# Editing a nanobody against a putative pterin-4-alpha-carbinolamine dehydratase

The target is a putative bacterial pterin-4-alpha-carbinolamine dehydratase: MSLAAKTCVPCKGGVDPLSRADAERYLSEIPGWQLSEDGRRIQREYKFKNFVQALAFVNKVGGLAEQEAHHPEIRFGWGHAQIELWTHKINGLHENDFIVAAKIDQPD

The starting binder is a nanobody (VHH): EVQLVESGGGLVQAGGSLRLSCAASGFTDDFAEDYWYRQAPGKQRVVVASINSDGNTNYSNSVKGRFTISRDNAKNTVYLQMNSLKPEDTAVYYCARRVFLDDGTEFHWGQGTQVTVSS

The site on the target includes two aromatic residues, Phe48 and Phe57, and the basic residues Arg44, Lys47, Lys49 and Lys60. It also takes in a patch around Pro31 and the C-terminal stretch from Ile104 to Asp108. Residues are numbered sequentially along each chain, not by an antibody scheme.

All structures and effects on binding described here are computed rather than measured. Each round edits the running best, and its edits are carried forward only if they improve the prediction.

## Round 1: S50T

The binder's Ser50, in CDR2, only grazes target Pro31. With threonine here, predicted binding is about the same, so the starting design remains the running best. Thr50 is just as marginal a contact, suggesting that its extra methyl group finds little to pack against.

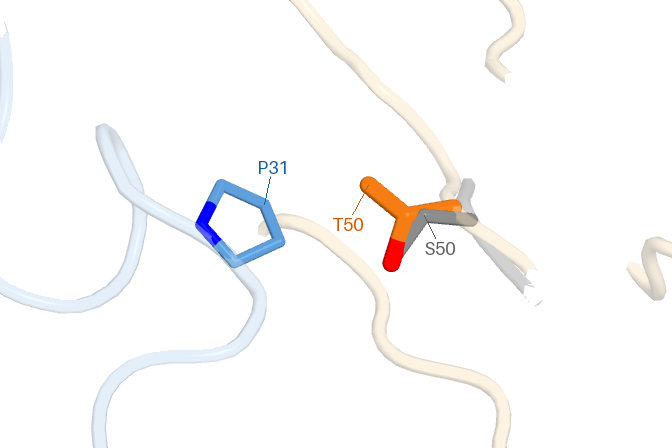
S50T beside target Pro31, with the old side chain in gray, the new one in orange and the target in blue. Each close-up shows one of several predicted models, with close polar atoms joined by dashes; the description keeps to bonds found in a majority of the models.

## Round 2: F107W

In CDR3, Phe107 rests against target Gln106 and Pro107. The tryptophan variant is expected to be a far stronger binder and becomes the running best. Trp107 keeps both contacts and also reaches target Asp108, probably because its larger ring system covers more of the C-terminal tail.

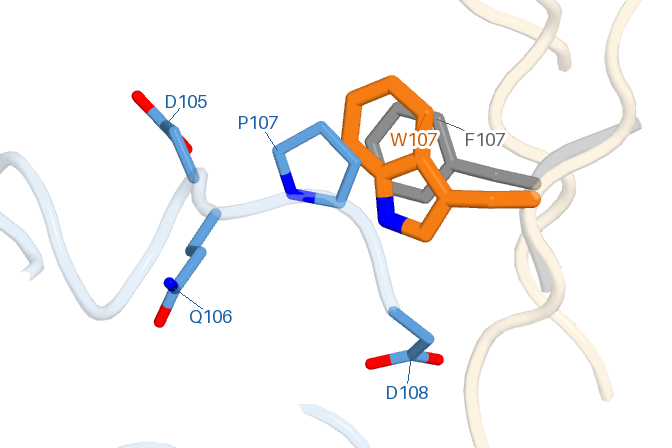
F107W with target Asp105, Gln106, Pro107 and Asp108.

## Round 3: F31Y

Phe31 of CDR1 lies along target Lys47, Phe48 and Lys49. Tyrosine comes out level in the prediction and is not kept. Its ring meets the same residues, and the hydroxyl appears to add little.

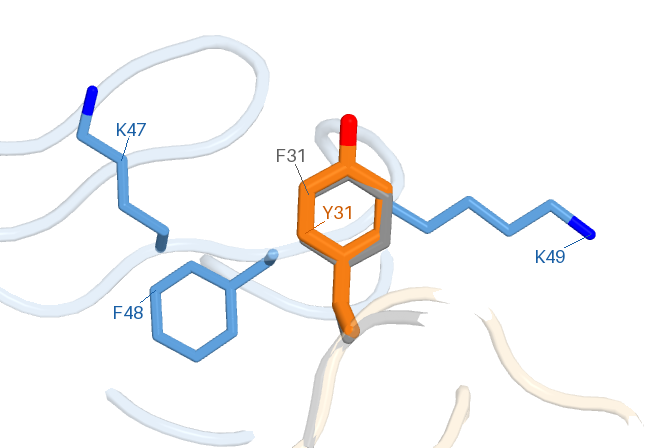
F31Y with target Lys47, Phe48 and Lys49.

## Round 4: R98Y

Arg98 in CDR3 forms a salt bridge with target Asp105, packs against it and hydrogen-bonds to the backbone of target Ile104. It also sits near the like charge of target Arg44. Tyrosine is predicted to destabilize the complex greatly, and arginine stays.

Tyr98 instead contacts target Phe57 and hydrogen-bonds to target Lys60. The binder's Trp107 trades target Asp108 for Asp105, and its Gln44 meets the target's N-terminus. These new contacts apparently cannot repay the lost charge pair and backbone bond.

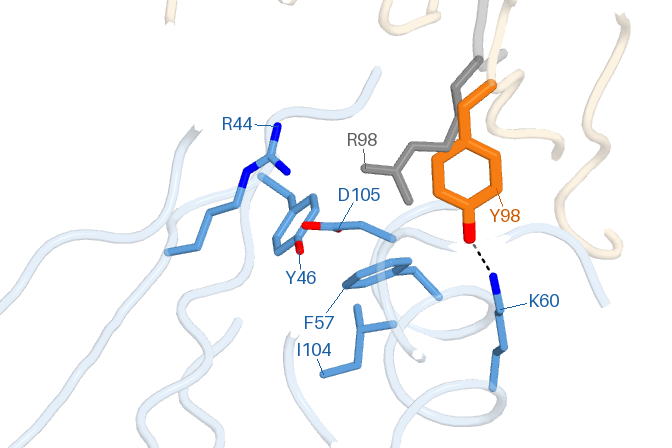
R98Y with target Arg44, Phe57, Lys60, Ile104 and Asp105.

## Round 5: F31V/D54T/F100Y/G104Y

The binder's Phe31 covers target Lys47 to Lys49, while Phe100 in CDR3 sits against target Phe48 and Phe57 and makes a backbone hydrogen bond to target Gln53. Asp54 (CDR2) and Gly104 (CDR3) skim target Lys47 and Ala56, respectively.

The combination comes out far behind in the prediction and is dropped. The binder cannot be placed reliably, so no contacts explain the loss and no single edit can be blamed.

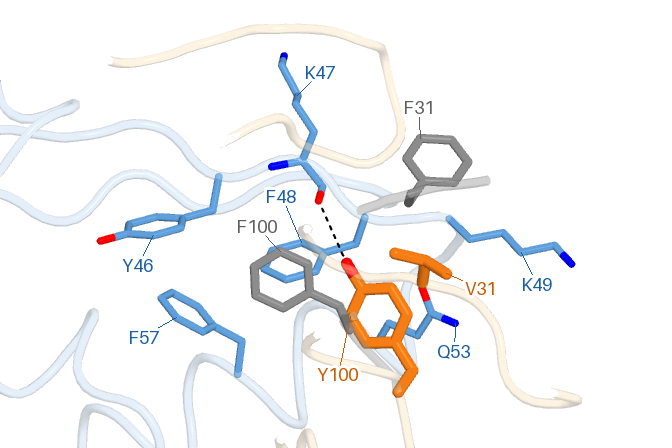
F100Y and F31V with target Lys47, Phe48, Lys49, Gln53 and Phe57.

## Round 6: Y35L

Tyr35 in CDR1 lightly touches target Arg44. Leucine is predicted to bind about equally well and is not adopted. Leu35 has no steady partner, and the binder's Arg98 loses its packing against target Asp105, but neither change seems to matter much.

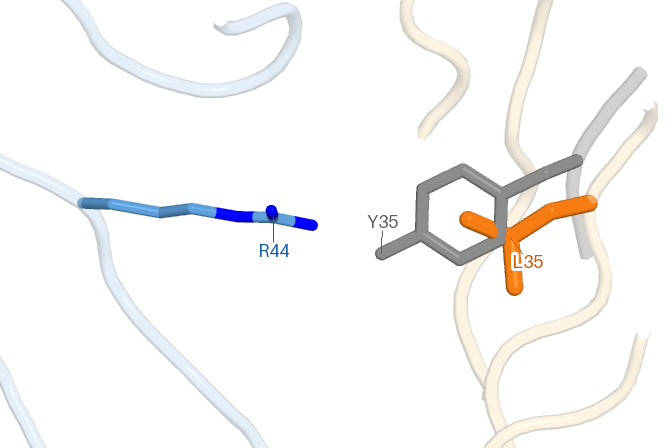
Y35L beside target Arg44.

## Round 7: F100L

The binder's Phe100 sets its ring against target Phe48 and Phe57. With leucine, the design is expected to be a much weaker binder, and the edit is discarded. No reliable binding arrangement emerges. Since leucine is also hydrophobic, this patch probably needs the size or flat face of an aromatic ring.

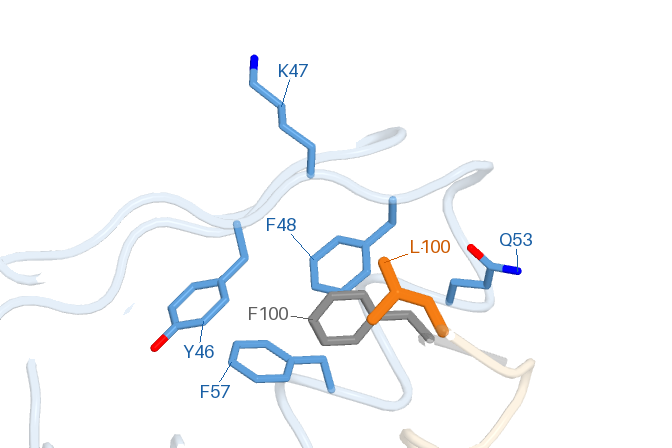
F100L with target Tyr46, Lys47, Phe48, Gln53 and Phe57.

## Round 8: S53T/F100L/D103N/W107F

Ser53 (CDR2) and Asp103 (CDR3) brush target Lys47 and Ala56, respectively. The binder's Phe100 meets the target's aromatic pair, and its Trp107 covers the tail. Together the edits are predicted to destabilize the complex severely, and none is kept.

The binder's placement is again uncertain. F100L is costly alone and W107F reverses round 2, so both are plausible causes; the effects of the other two edits cannot be separated out.

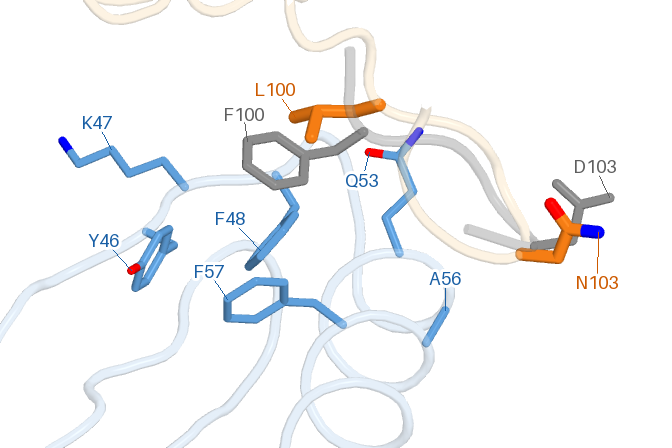
F100L and D103N with target Phe48, Gln53, Ala56 and Phe57.

## Round 9: W107H

The binder's Trp107 spans target Gln106, Pro107 and Asp108. The histidine variant is predicted to bind far worse, so tryptophan stays. His107 hydrogen-bonds to the backbone of target Asp108 but packs only against Pro107. As in round 2, broad coverage seems to be what this surface rewards.

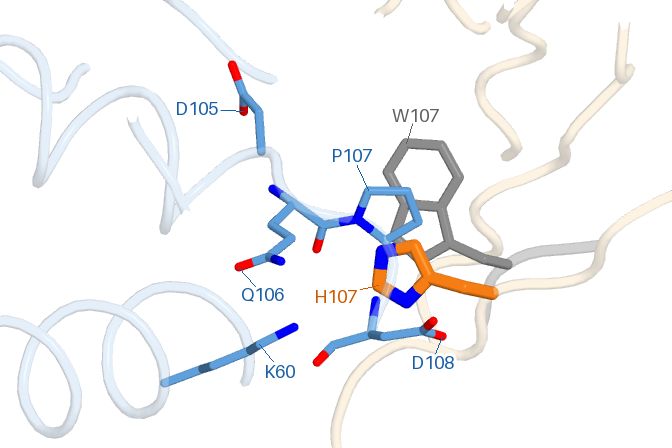
W107H with target Lys60 and Asp105 to Asp108.

## Round 10: T105P

Thr105 in CDR3 makes glancing contact with target Phe57, Lys60 and Asp108. Proline comes out ahead in the prediction and joins the running best. Pro105 packs against target Phe57 and Lys60. Its nonpolar ring likely suits the aromatic side chain and lysine's hydrocarbon stem, and it may also stiffen the loop.

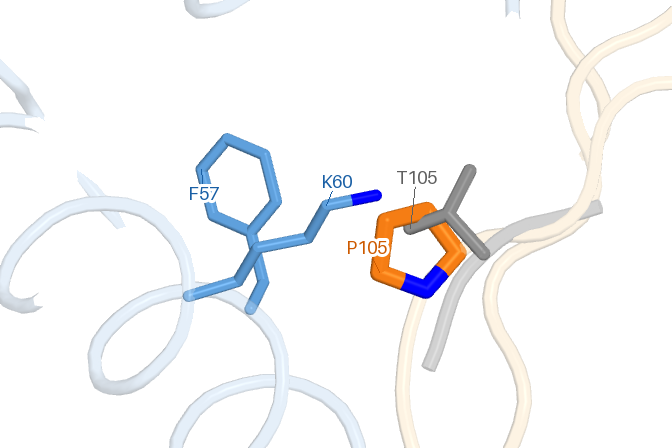
T105P with target Phe57 and Lys60.

## Round 11: F31Y

In the design carrying Pro105, the binder's Phe31 still lies along target Lys47 to Lys49. Tyrosine again leaves predicted binding essentially unchanged and is not kept. Its contacts match those of phenylalanine, suggesting that the shared ring does the work.

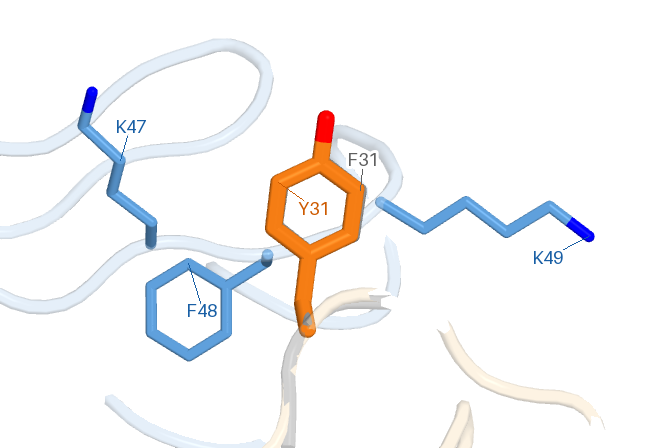
F31Y beside target Lys47, Phe48 and Lys49.

## Round 12: F31Y/N58A/D103T/E106K

The binder's Phe31 contacts target Lys47 to Lys49, and Asn58 in CDR2 rests on target Pro31 and Gly32. In CDR3, Asp103 grazes target Ala56 and Glu106 has no steady partner. This set is predicted to stabilize the complex, and all four edits enter the running best.

Tyr31 and Thr103 keep their predecessors' contacts, Ala58 retains only target Pro31, and Lys106 remains unpaired. Elsewhere, the binder's Tyr35 gains a hydrogen bond to target Arg44, and its Asn61 a backbone hydrogen bond to target Ser28. A small shift in seating may explain the gain, but no one edit can take the credit.

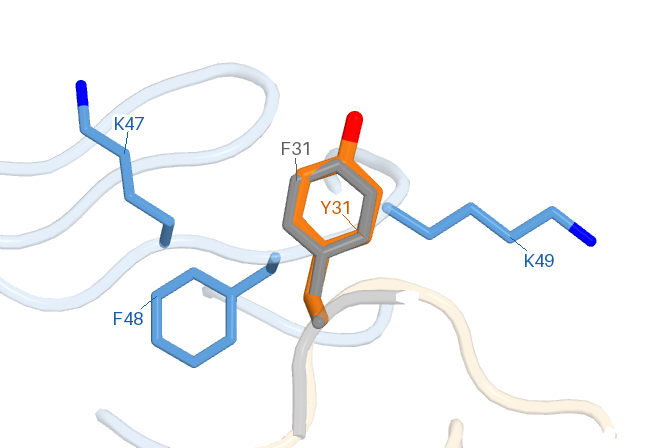
F31Y with target Lys47, Phe48 and Lys49.

## Round 13: Y31F/F100Y/D102A/W107Y

The binder's Tyr31, Phe100 and Trp107 meet the target's Lys47 to Lys49 segment, aromatic pair and tail, respectively. Asp102 in CDR3 touches target Val52. The variant is predicted to bind worse and is set aside.

Phe31, Tyr100 and Ala102 preserve the old contacts. Tyr107 loses target Asp108 while hydrogen-bonding to the backbone of target Asp105. The binder's Arg98 loses its packing on that aspartate and approaches the like charge of target Lys60. Reduced tail coverage would fit earlier rounds, though it is not isolated here.

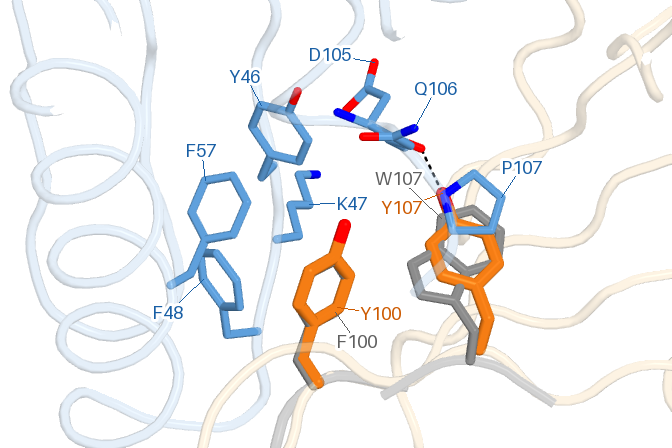
F100Y and W107Y with target Phe48, Phe57, Asp105, Gln106 and Pro107.

## Round 14: V99T

Val99 in CDR3 has no lasting contact with the target. Threonine makes no appreciable difference to the prediction, and valine stays. Thr99 also lacks a partner, which probably explains the tolerance.

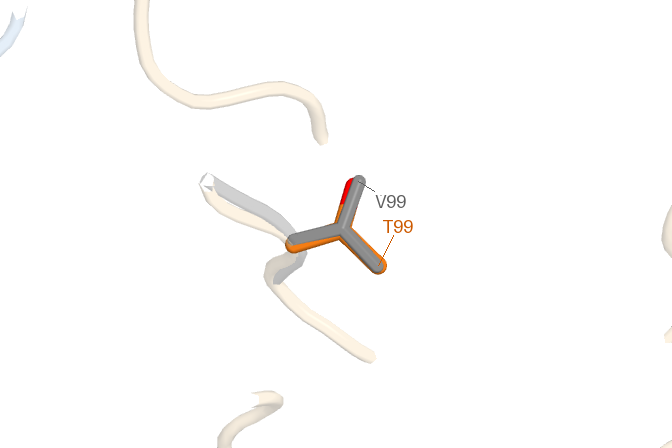
V99T, with no target residue close enough to be drawn.

## Round 15: D54A

The binder's Asp54 forms a salt bridge with target Lys47 in the starting design but only skims it in the running best. Alanine is expected to bind about as well and is not carried forward. Ala54 loses the contact, which apparently contributes little by this stage.

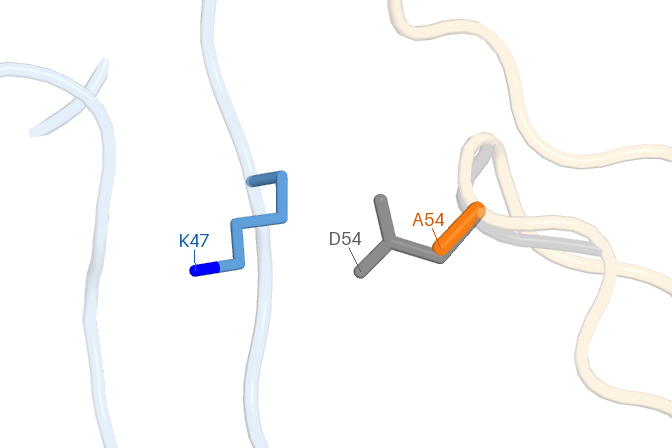
D54A beside target Lys47.

## Round 16: E33D/N52T/R98Q/D102T

Glu33 in CDR1 forms a salt bridge with target Arg44, while Asn52 in CDR2 has no steady contact. The binder's Arg98 holds target Ile104 and Asp105, and its Asp102 touches target Val52. This design comes out behind in the prediction and is dropped.

Asp33 and Thr102 keep the old contacts, and Thr52 grazes target Arg44, but Gln98 has no steady partner. Losing arginine is the likeliest cause, consistent with round 4, although the other edits may contribute.

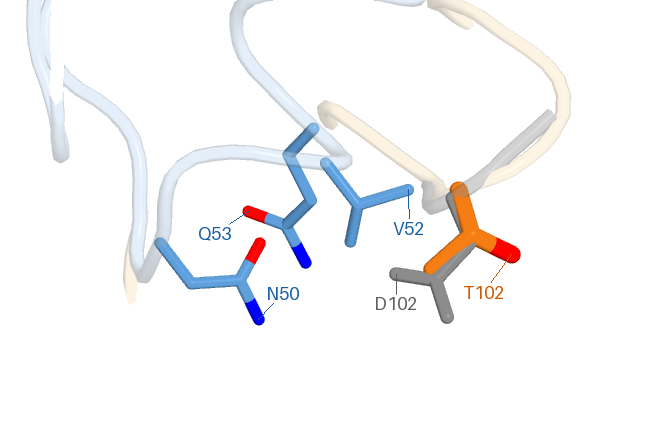
D102T with target Asn50, Val52 and Gln53.

## Round 17: A58Y

The binder's Ala58 sits against target Pro31. With tyrosine the prediction is about level, so alanine remains. Tyr58 keeps that contact, packs against target Ser28 and hydrogen-bonds to its backbone. However, the binder's Asn61 loses its hold on Ser28, and its Tyr35 loses the bond to target Arg44, so gains and losses may cancel.

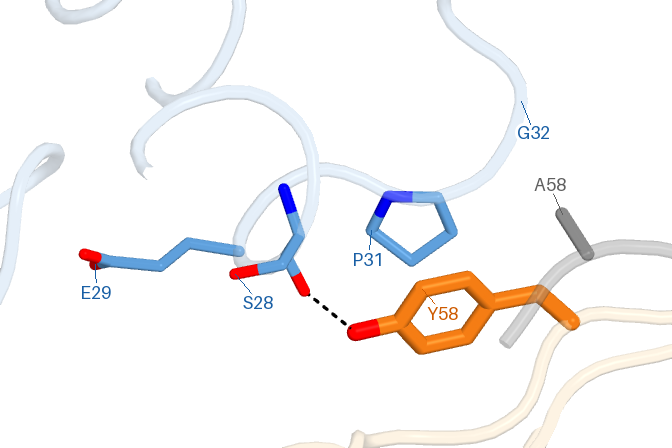
A58Y with target Ser28, Glu29, Pro31 and Gly32.

## What this target wants from a binder

The overall best is the design from round 12: EVQLVESGGGLVQAGGSLRLSCAASGFTDDYAEDYWYRQAPGKQRVVVASINSDGNTAYSNSVKGRFTISRDNAKNTVYLQMNSLKPEDTAVYYCARRVFLDTGPKWHWGQGTQVTVSS

It carries F31Y/N58A/D103T/T105P/E106K/F107W and is predicted to bind far better than the starting design, with a confidently modelled interface.

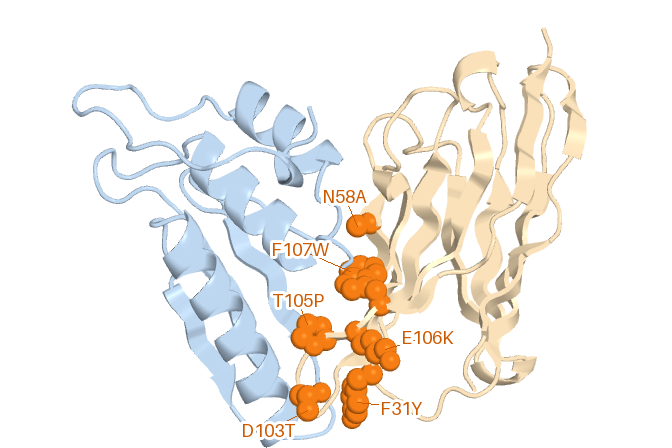
The final complex, with the target in pale blue, the binder in pale orange and side chains that differ from the start as orange spheres.

The predictions favor an interface carried by CDR3. They prefer arginine at binder position 98 to pair with target Asp105, and phenylalanine at 100 against target Phe48 and Phe57. Proline at 105 suits target Phe57 and Lys60, while tryptophan at 107 best covers the target's tail.

Around this core, binder position 31 accepts phenylalanine or tyrosine, and Glu33 and Tyr35 engage target Arg44. The unedited framework residues Tyr37 and Trp109 pack against target Pro107. Binder positions 35, 50, 54, 58 and 99 tolerate the single edits tried, without benefit.

The predictions disfavor removing the binder's positive charge at 98, replacing the ring at 100 with leucine, or shrinking the ring at 107, even in exchange for a new hydrogen bond.